Student: The target is a LysR family transcriptional regulator from Slackia, possibly just one domain of it: MNTEHLRYFITTVETSSYAEAARILFITPEGVSKAIKTLEKDYGVPLFEKDGRNIRPTQNGLCFYRKAKQLADGLIDMREWSKNVKQGIRQDE

The starting minibinder is: SRLSLREILRAAGVPESEQPFVAAAIAGILEFVEDPKKIMDRIKSPEDAIELIEDAKRRASNVKREFEKAGDPEGIREYRESGLRFINLLDN

This is the structural model for those sequences.
Amino acid sequence: MNTEHLRYFITTVETSSYAEAARILFITPEGVSKAIKTLEKDYGVPLFEKDGRNIRPTQNGLCFYRKAKQLADGLIDMREWSKNVKQGIRQDE
Amino acid sequence: SRLSLREILRAAGVPESEQPFVAAAIAGILEFVEDPKKIMDRIKSPEDAIELIEDAKRRASNVKREFEKAGDPEGIREYRESGLRFINLLDN
């Protein structure tokens, strides 16, 4: 999984819409759907399901989202750590 | 100079109890675009952030609803904690 797929997945959960996620991400709804299907195939579990005419995350999709969100938040932490090292500021704790 | 995220959320009328959830959504919007602190530096007044906050409010509401439907209070707690960490990062 790359950071681009991580971004697509997180955005899709948060909007519950391939179309809305695609608009935000400046790609096609088919591009979002394809990236999600690739993730589902790679991990062997469905991450989304139909919700009438829309979509929603499955139980496994929400579990995946919790982990994906933690990874994404960690990217910010790494960036902040590196800035403070360069400035000589202690970052731990 | 720079407004704190708490000040922006308060000015936007976000109740204190909801601020962590809205902040978690803001983090999700910003953490893949650029350094969030650089983006926040460009916000000179609460009006500059109106669209961001409204988008974040909708996303936060949707995520909370999904965790509620799934009966997953730990998911809600973790999402709230994500927002608290982001507020602390930006405001301290």

Tutor: Every structure and outcome here is computed, and no binding has been measured.

Student: What does I29G do in the first round?

Tutor: It is superior by the score and becomes the current lead. The binder's loop residue I29 has no stable contact, and glycine only grazes target R7 and I10. Binder R59 gains packing on target T15, while binder E31 loses its salt bridge to target K69. Glycine's flexibility may let the loop settle differently.

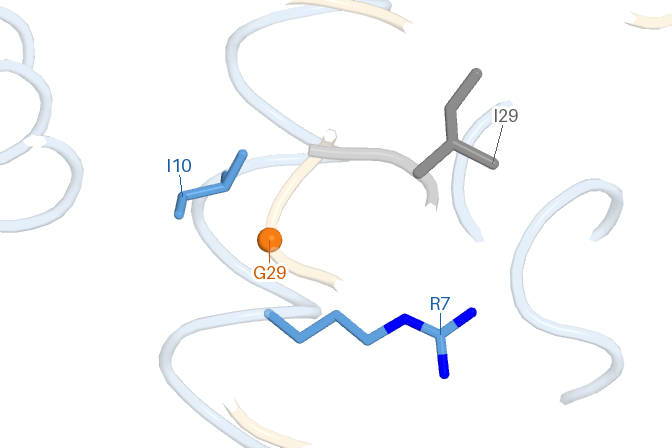
I29G near target R7 and I10, with the old binder overlaid on the new pose, the old side chain gray, the new orange and target residues blue. These views use one predicted model apiece and draw its polar contacts as dashes; only those that persist from model to model count as bonds in the text.

Student: What about G28F, E34V and F67L together?

Tutor: The predicted effect is strongly negative. Before, the binder's G28 lies close to target I10 and K69, its E34 makes a backbone hydrogen bond to target R79, and its F67 rests on target L62, Y65 and R66. Afterward there is no reliable pose, so no single edit can be blamed.

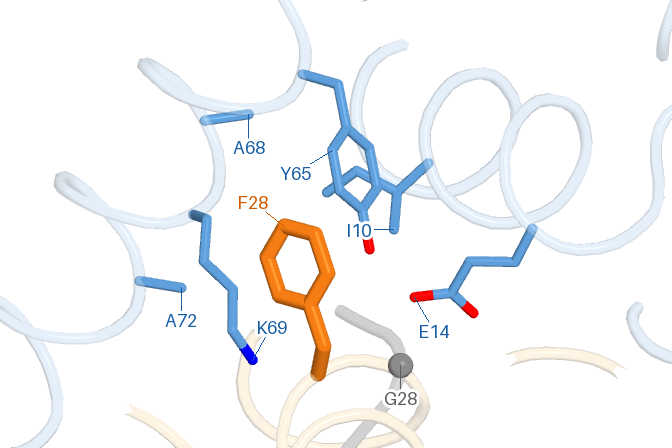
G28F with target I10, E14, Y65 and K69.

Student: And V63G, in the binder's fourth helix?

Tutor: It is inferior by the score. Valine packs against target E14 and Y65, whereas glycine just brushes Y65, and the neighboring binder N62 loses hydrogen bonds to target V13 and S16. Glycine probably leaves a gap and makes the helix less stable.

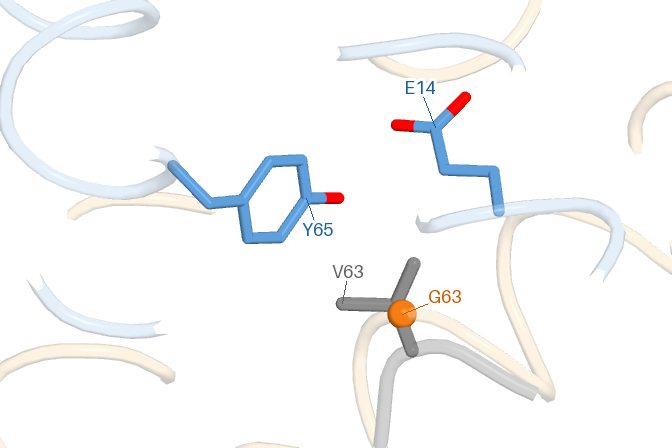
V63G with target E14 and Y65.

Student: How do A70V, E78D and L89A fare?

Tutor: The predicted effect is neutral, and the current lead stays. Binder V70 gains packing on target L62. Binder D78 keeps the salt bridge to target R66 but drops the hydrogen bond to target Q70, and binder A89 hardly reaches target I76 and E80, where leucine packs. Gains and losses may cancel.

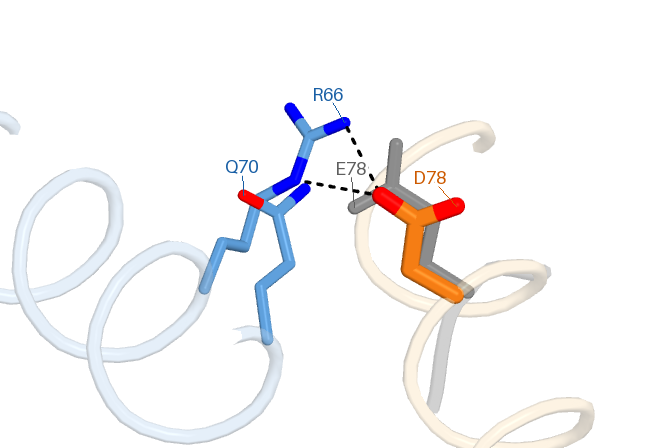
E78D with target R66 and Q70.

Student: What happens with F32L in the binder's loop?

Tutor: It is about level by the score and is not kept. Phenylalanine packs on target T3, L6, I10, L71, A72 and L75, a largely hydrophobic patch. Leucine retains only L6 and A72, so a smaller nonpolar side chain seems adequate, although the contacts alone would suggest a cost.

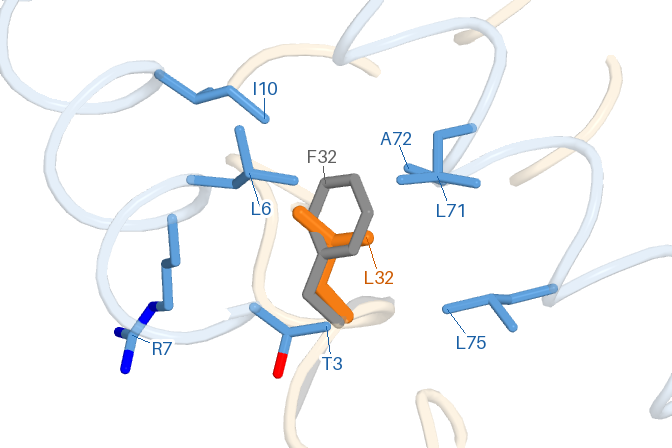
F32L with target L6, I10, A72 and L75.

Student: And V63W?

Tutor: That is far inferior by the score. Valine's packing on target E14 and Y65 gives way to a complex that cannot be modelled with confidence. With glycine also unfavorable, I infer that this spot needs filling but has no room for a large ring.

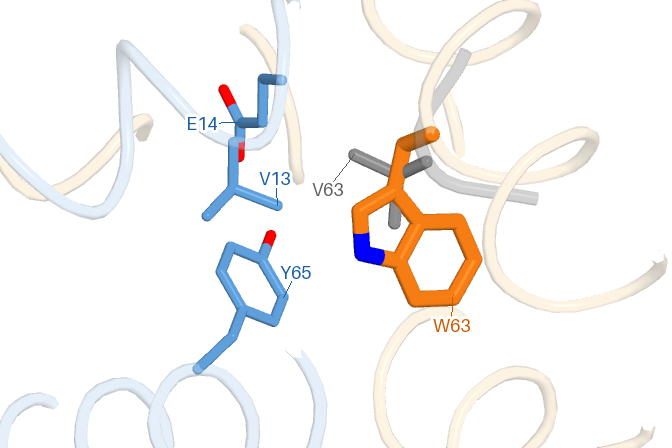
V63W with target V13, E14 and Y65.

Student: What does L89F do in the binder's fifth helix?

Tutor: Its predicted effect is positive, making this the current lead. Phenylalanine keeps leucine's packing on target I76 and E80 and adds R79, while binder R85 gains contact with target I76. The broad ring plausibly covers more of the nonpolar stems of those charged side chains.

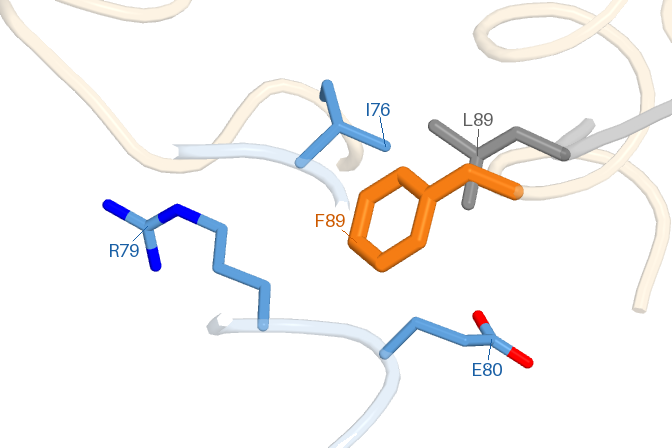
L89F with target I76, R79 and E80.

Student: What comes of N62H, D72S and F86M?

Tutor: A large negative predicted effect. In the current lead, binder N62 hydrogen-bonds to target S16 and the backbone of V13 and E14, binder D72 pairs with target R66, and binder F86 skims target I76. The variant has no trustworthy pose. Disrupted polar contacts could be responsible, but the edits cannot be separated.

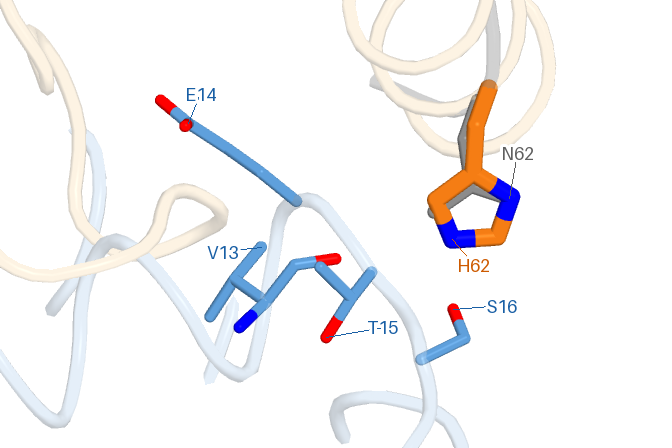
N62H overlaid on the earlier design's pose, with target V13, E14, T15 and S16.

Student: How about K37Q, E66L and R80E?

Tutor: By the score the set is superior, and all of it enters the current lead. Binder Q37 removes a positive charge near target K83, which binder F89 now contacts, perhaps because repulsion is eased. Binder L66 still packs on target P57 but gives up glutamate's salt bridge to target R56 and its contact with L62. Binder position 80 has no lasting contact either way. The credit belongs to the group.

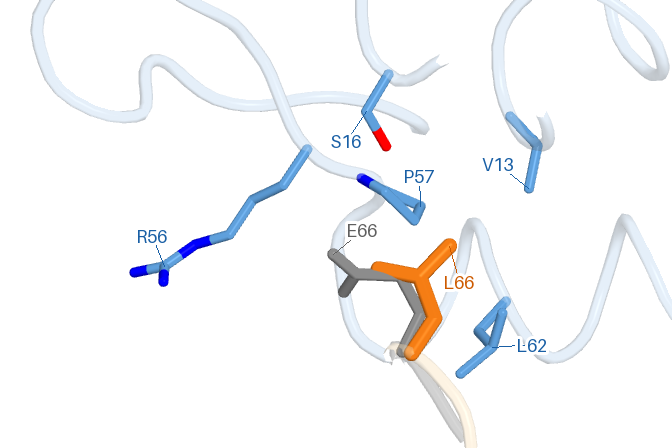
E66L with target R56, P57 and L62.

Student: And R85Y?

Tutor: The predicted effect is sharply negative. The binder's arginine, in its fifth helix, forms salt bridges with target D73 and D77. Tyrosine still packs on target I76 and hydrogen-bonds to D77, but it is uncharged and loses D73. This acidic stretch appears to want a positive partner.

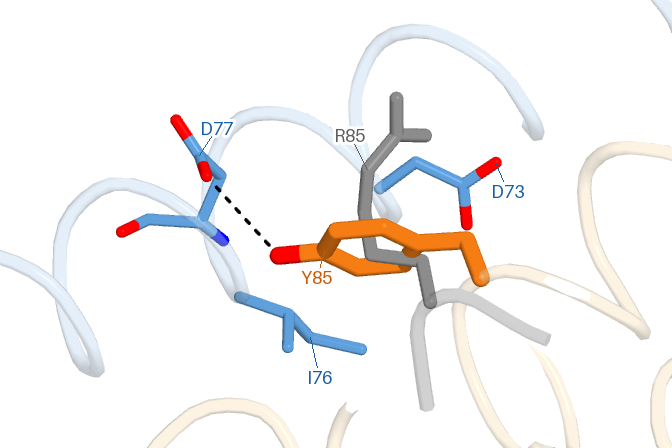
R85Y with target D73, I76 and D77.

Student: What about L30F, F32A and F89L?

Tutor: Together they are inferior by the score. Binder position 30, previously touching only target R7, takes over the hydrophobic patch with its new ring, while binder A32 shifts to target I76. Binder E31 loses its packing on target A72, L75 and I76, and binder L89 no longer packs on target K83. Refilling the patch apparently does not offset the rearranged loop and the reversal of L89F.

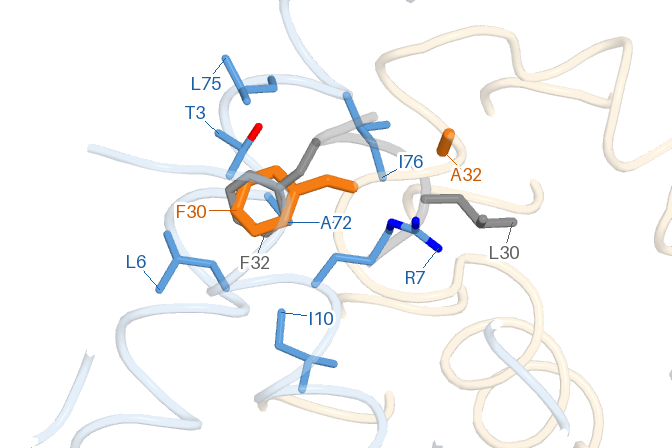
F32A and L30F with target L6, I10, L75 and I76, the old binder overlaid on the new pose.

Student: How do G28E, V63F and R65Q turn out?

Tutor: They are much inferior by the score. Binder E28 loses glycine's backbone hydrogen bond to target K69 and puts a negative charge beside target E14. Binder F63 keeps target Y65 but loses E14, and binder Q65 gives up only a faint contact with target S16. Repulsion and crowding are both plausible causes.

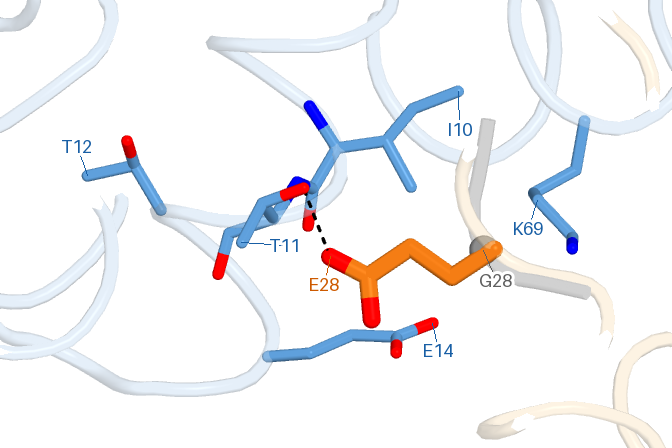
G28E with target I10, E14 and K69.

Student: And G28W alone?

Tutor: Its predicted effect is heavily negative. Tryptophan packs on target R7, I10, K69 and A72, but the backbone hydrogen bond to K69 goes, and binder E31 comes away from target A72, L75 and I76. Considering the phenylalanine and glutamate variants too, the loop probably needs glycine here to lie close to the target.

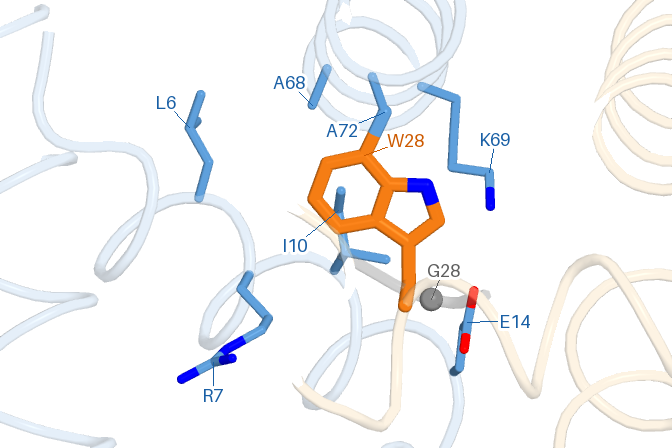
G28W with target R7, I10, K69 and A72.

Student: What do D35L, N62Y and L66I give?

Tutor: A design far inferior by the score. Binder L35 still touches target R79 but cannot form aspartate's salt bridge. Binder Y62 keeps a hydrogen bond to target S16 while losing those to the V13 and E14 backbone, and binder I66 trades target P57 for L62. The lost polar pairings may matter, though none is tested alone.

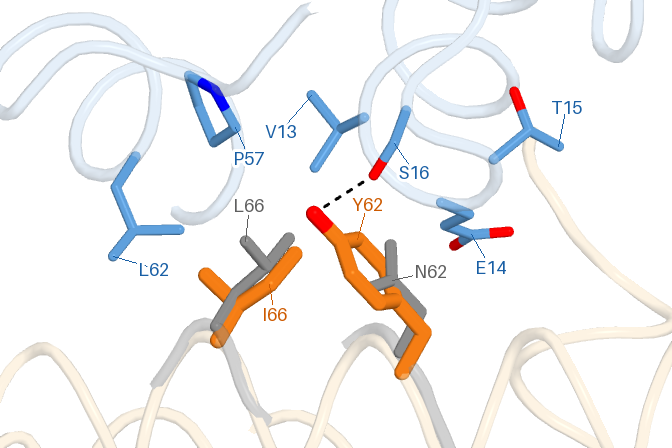
N62Y and L66I with target V13, E14, S16, P57 and L62.

Student: And E31L, R59Y and N62Y?

Tutor: Here the predicted effect is negative. Binder L31 keeps target A72 and I76 but loses L75. Binder Y59 exchanges the salt bridge with target E14 for a hydrogen bond to E20, and binder Y62 merely packs on target S16, without asparagine's hydrogen bonds. The rings seem a poor substitute for the polar network around target E14.

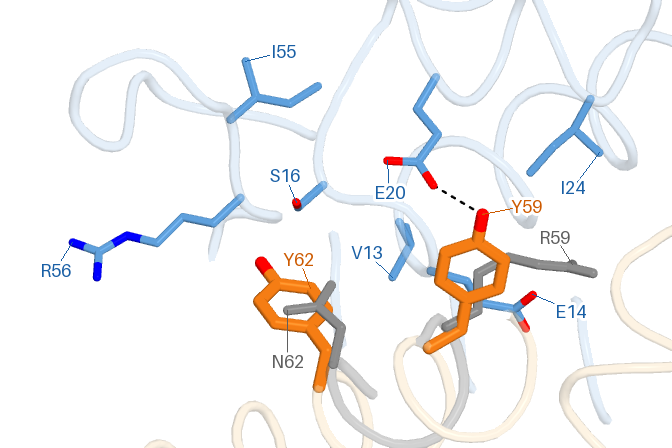
R59Y and N62Y with target E14, S16, E20 and I24.

Student: What follows from F32H, L66T and F67Y?

Tutor: The score puts this design far below the current lead. Binder H32 leaves the hydrophobic patch entirely, and binder E31 loses its usual packing. Binder T66 keeps target P57 and adds L62, while binder Y67 retains phenylalanine's partners. The more polar histidine is the likeliest culprit, but that is an inference.

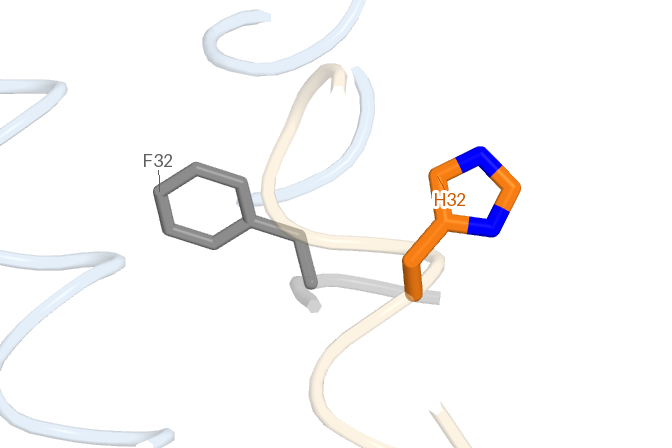
F32H, with the old binder overlaid on the new pose and no target residue near enough to draw.

Student: What about L30I, V33I and D55S?

Tutor: The predicted effect is positive, and all three are carried into the current lead. Binder I33 keeps valine's packing on target R7 and extends to E4, while binder I30 eases away from R7. Binder S55 gives up a salt bridge to target R23, but binder R58 also ceases to sit near that like charge. Better loop packing and less repulsion might both contribute.

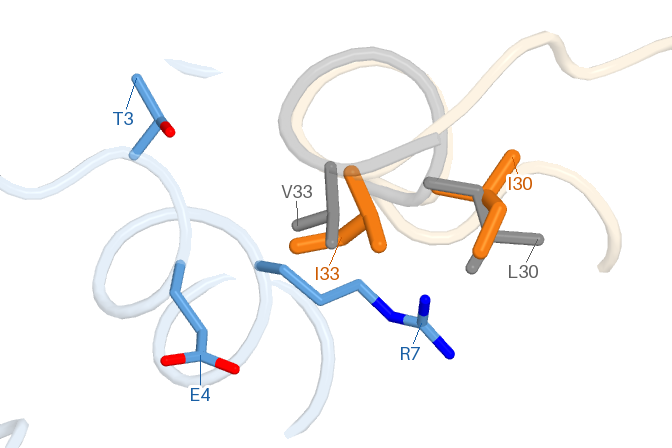
V33I and L30I with target T3, E4 and R7.

Student: Which design is best overall?

Tutor: That one, which is far superior to the start by the score and has a confidently predicted interface. It carries I29G, L30I, V33I, K37Q, D55S, E66L, R80E and L89F: SRLSLREILRAAGVPESEQPFVAAAIAGGIEFIEDPQKIMDRIKSPEDAIELIESAKRRASNVKRLFEKAGDPEGIREYEESGLRFINFLDN

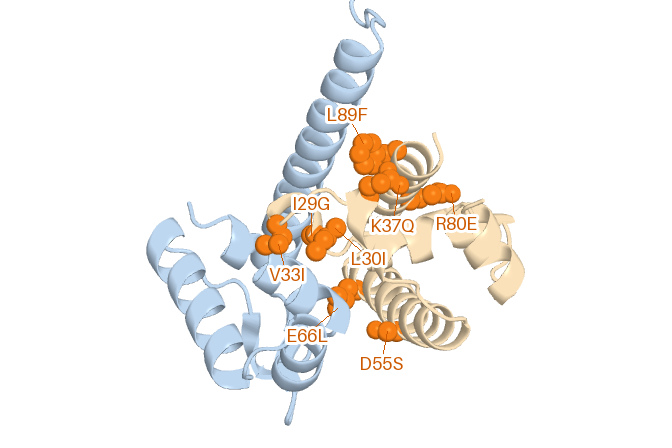
The final complex, with the target pale blue, the binder pale orange and side chains that differ from the start as orange spheres.

Student: So what does this target want from a binder?

Tutor: The predictions favor a close-fitting loop with glycine at binder positions 28 and 29, and phenylalanine or leucine at 32 against the target's hydrophobic patch around L6 and A72. On the binder's helices, they favor a compact valine at 63 against target E14 and Y65, an aromatic ring at 89 over target I76, R79 and E80, and arginine at 85 facing target D73 and D77.

With less certainty, since these change only in groups, they favor keeping binder R59 and N62 for the polar contacts around target E14, binder F67 on target L62 and Y65, and acidic binder residues at 35, facing target R79, and at 72 and 78, facing target R66.

The predictions argue against bulk at binder position 28, either glycine or a large ring at 63, losing the charge at 85, and probably a polar residue at 32. Extra contact helps little when it displaces the neighboring residues.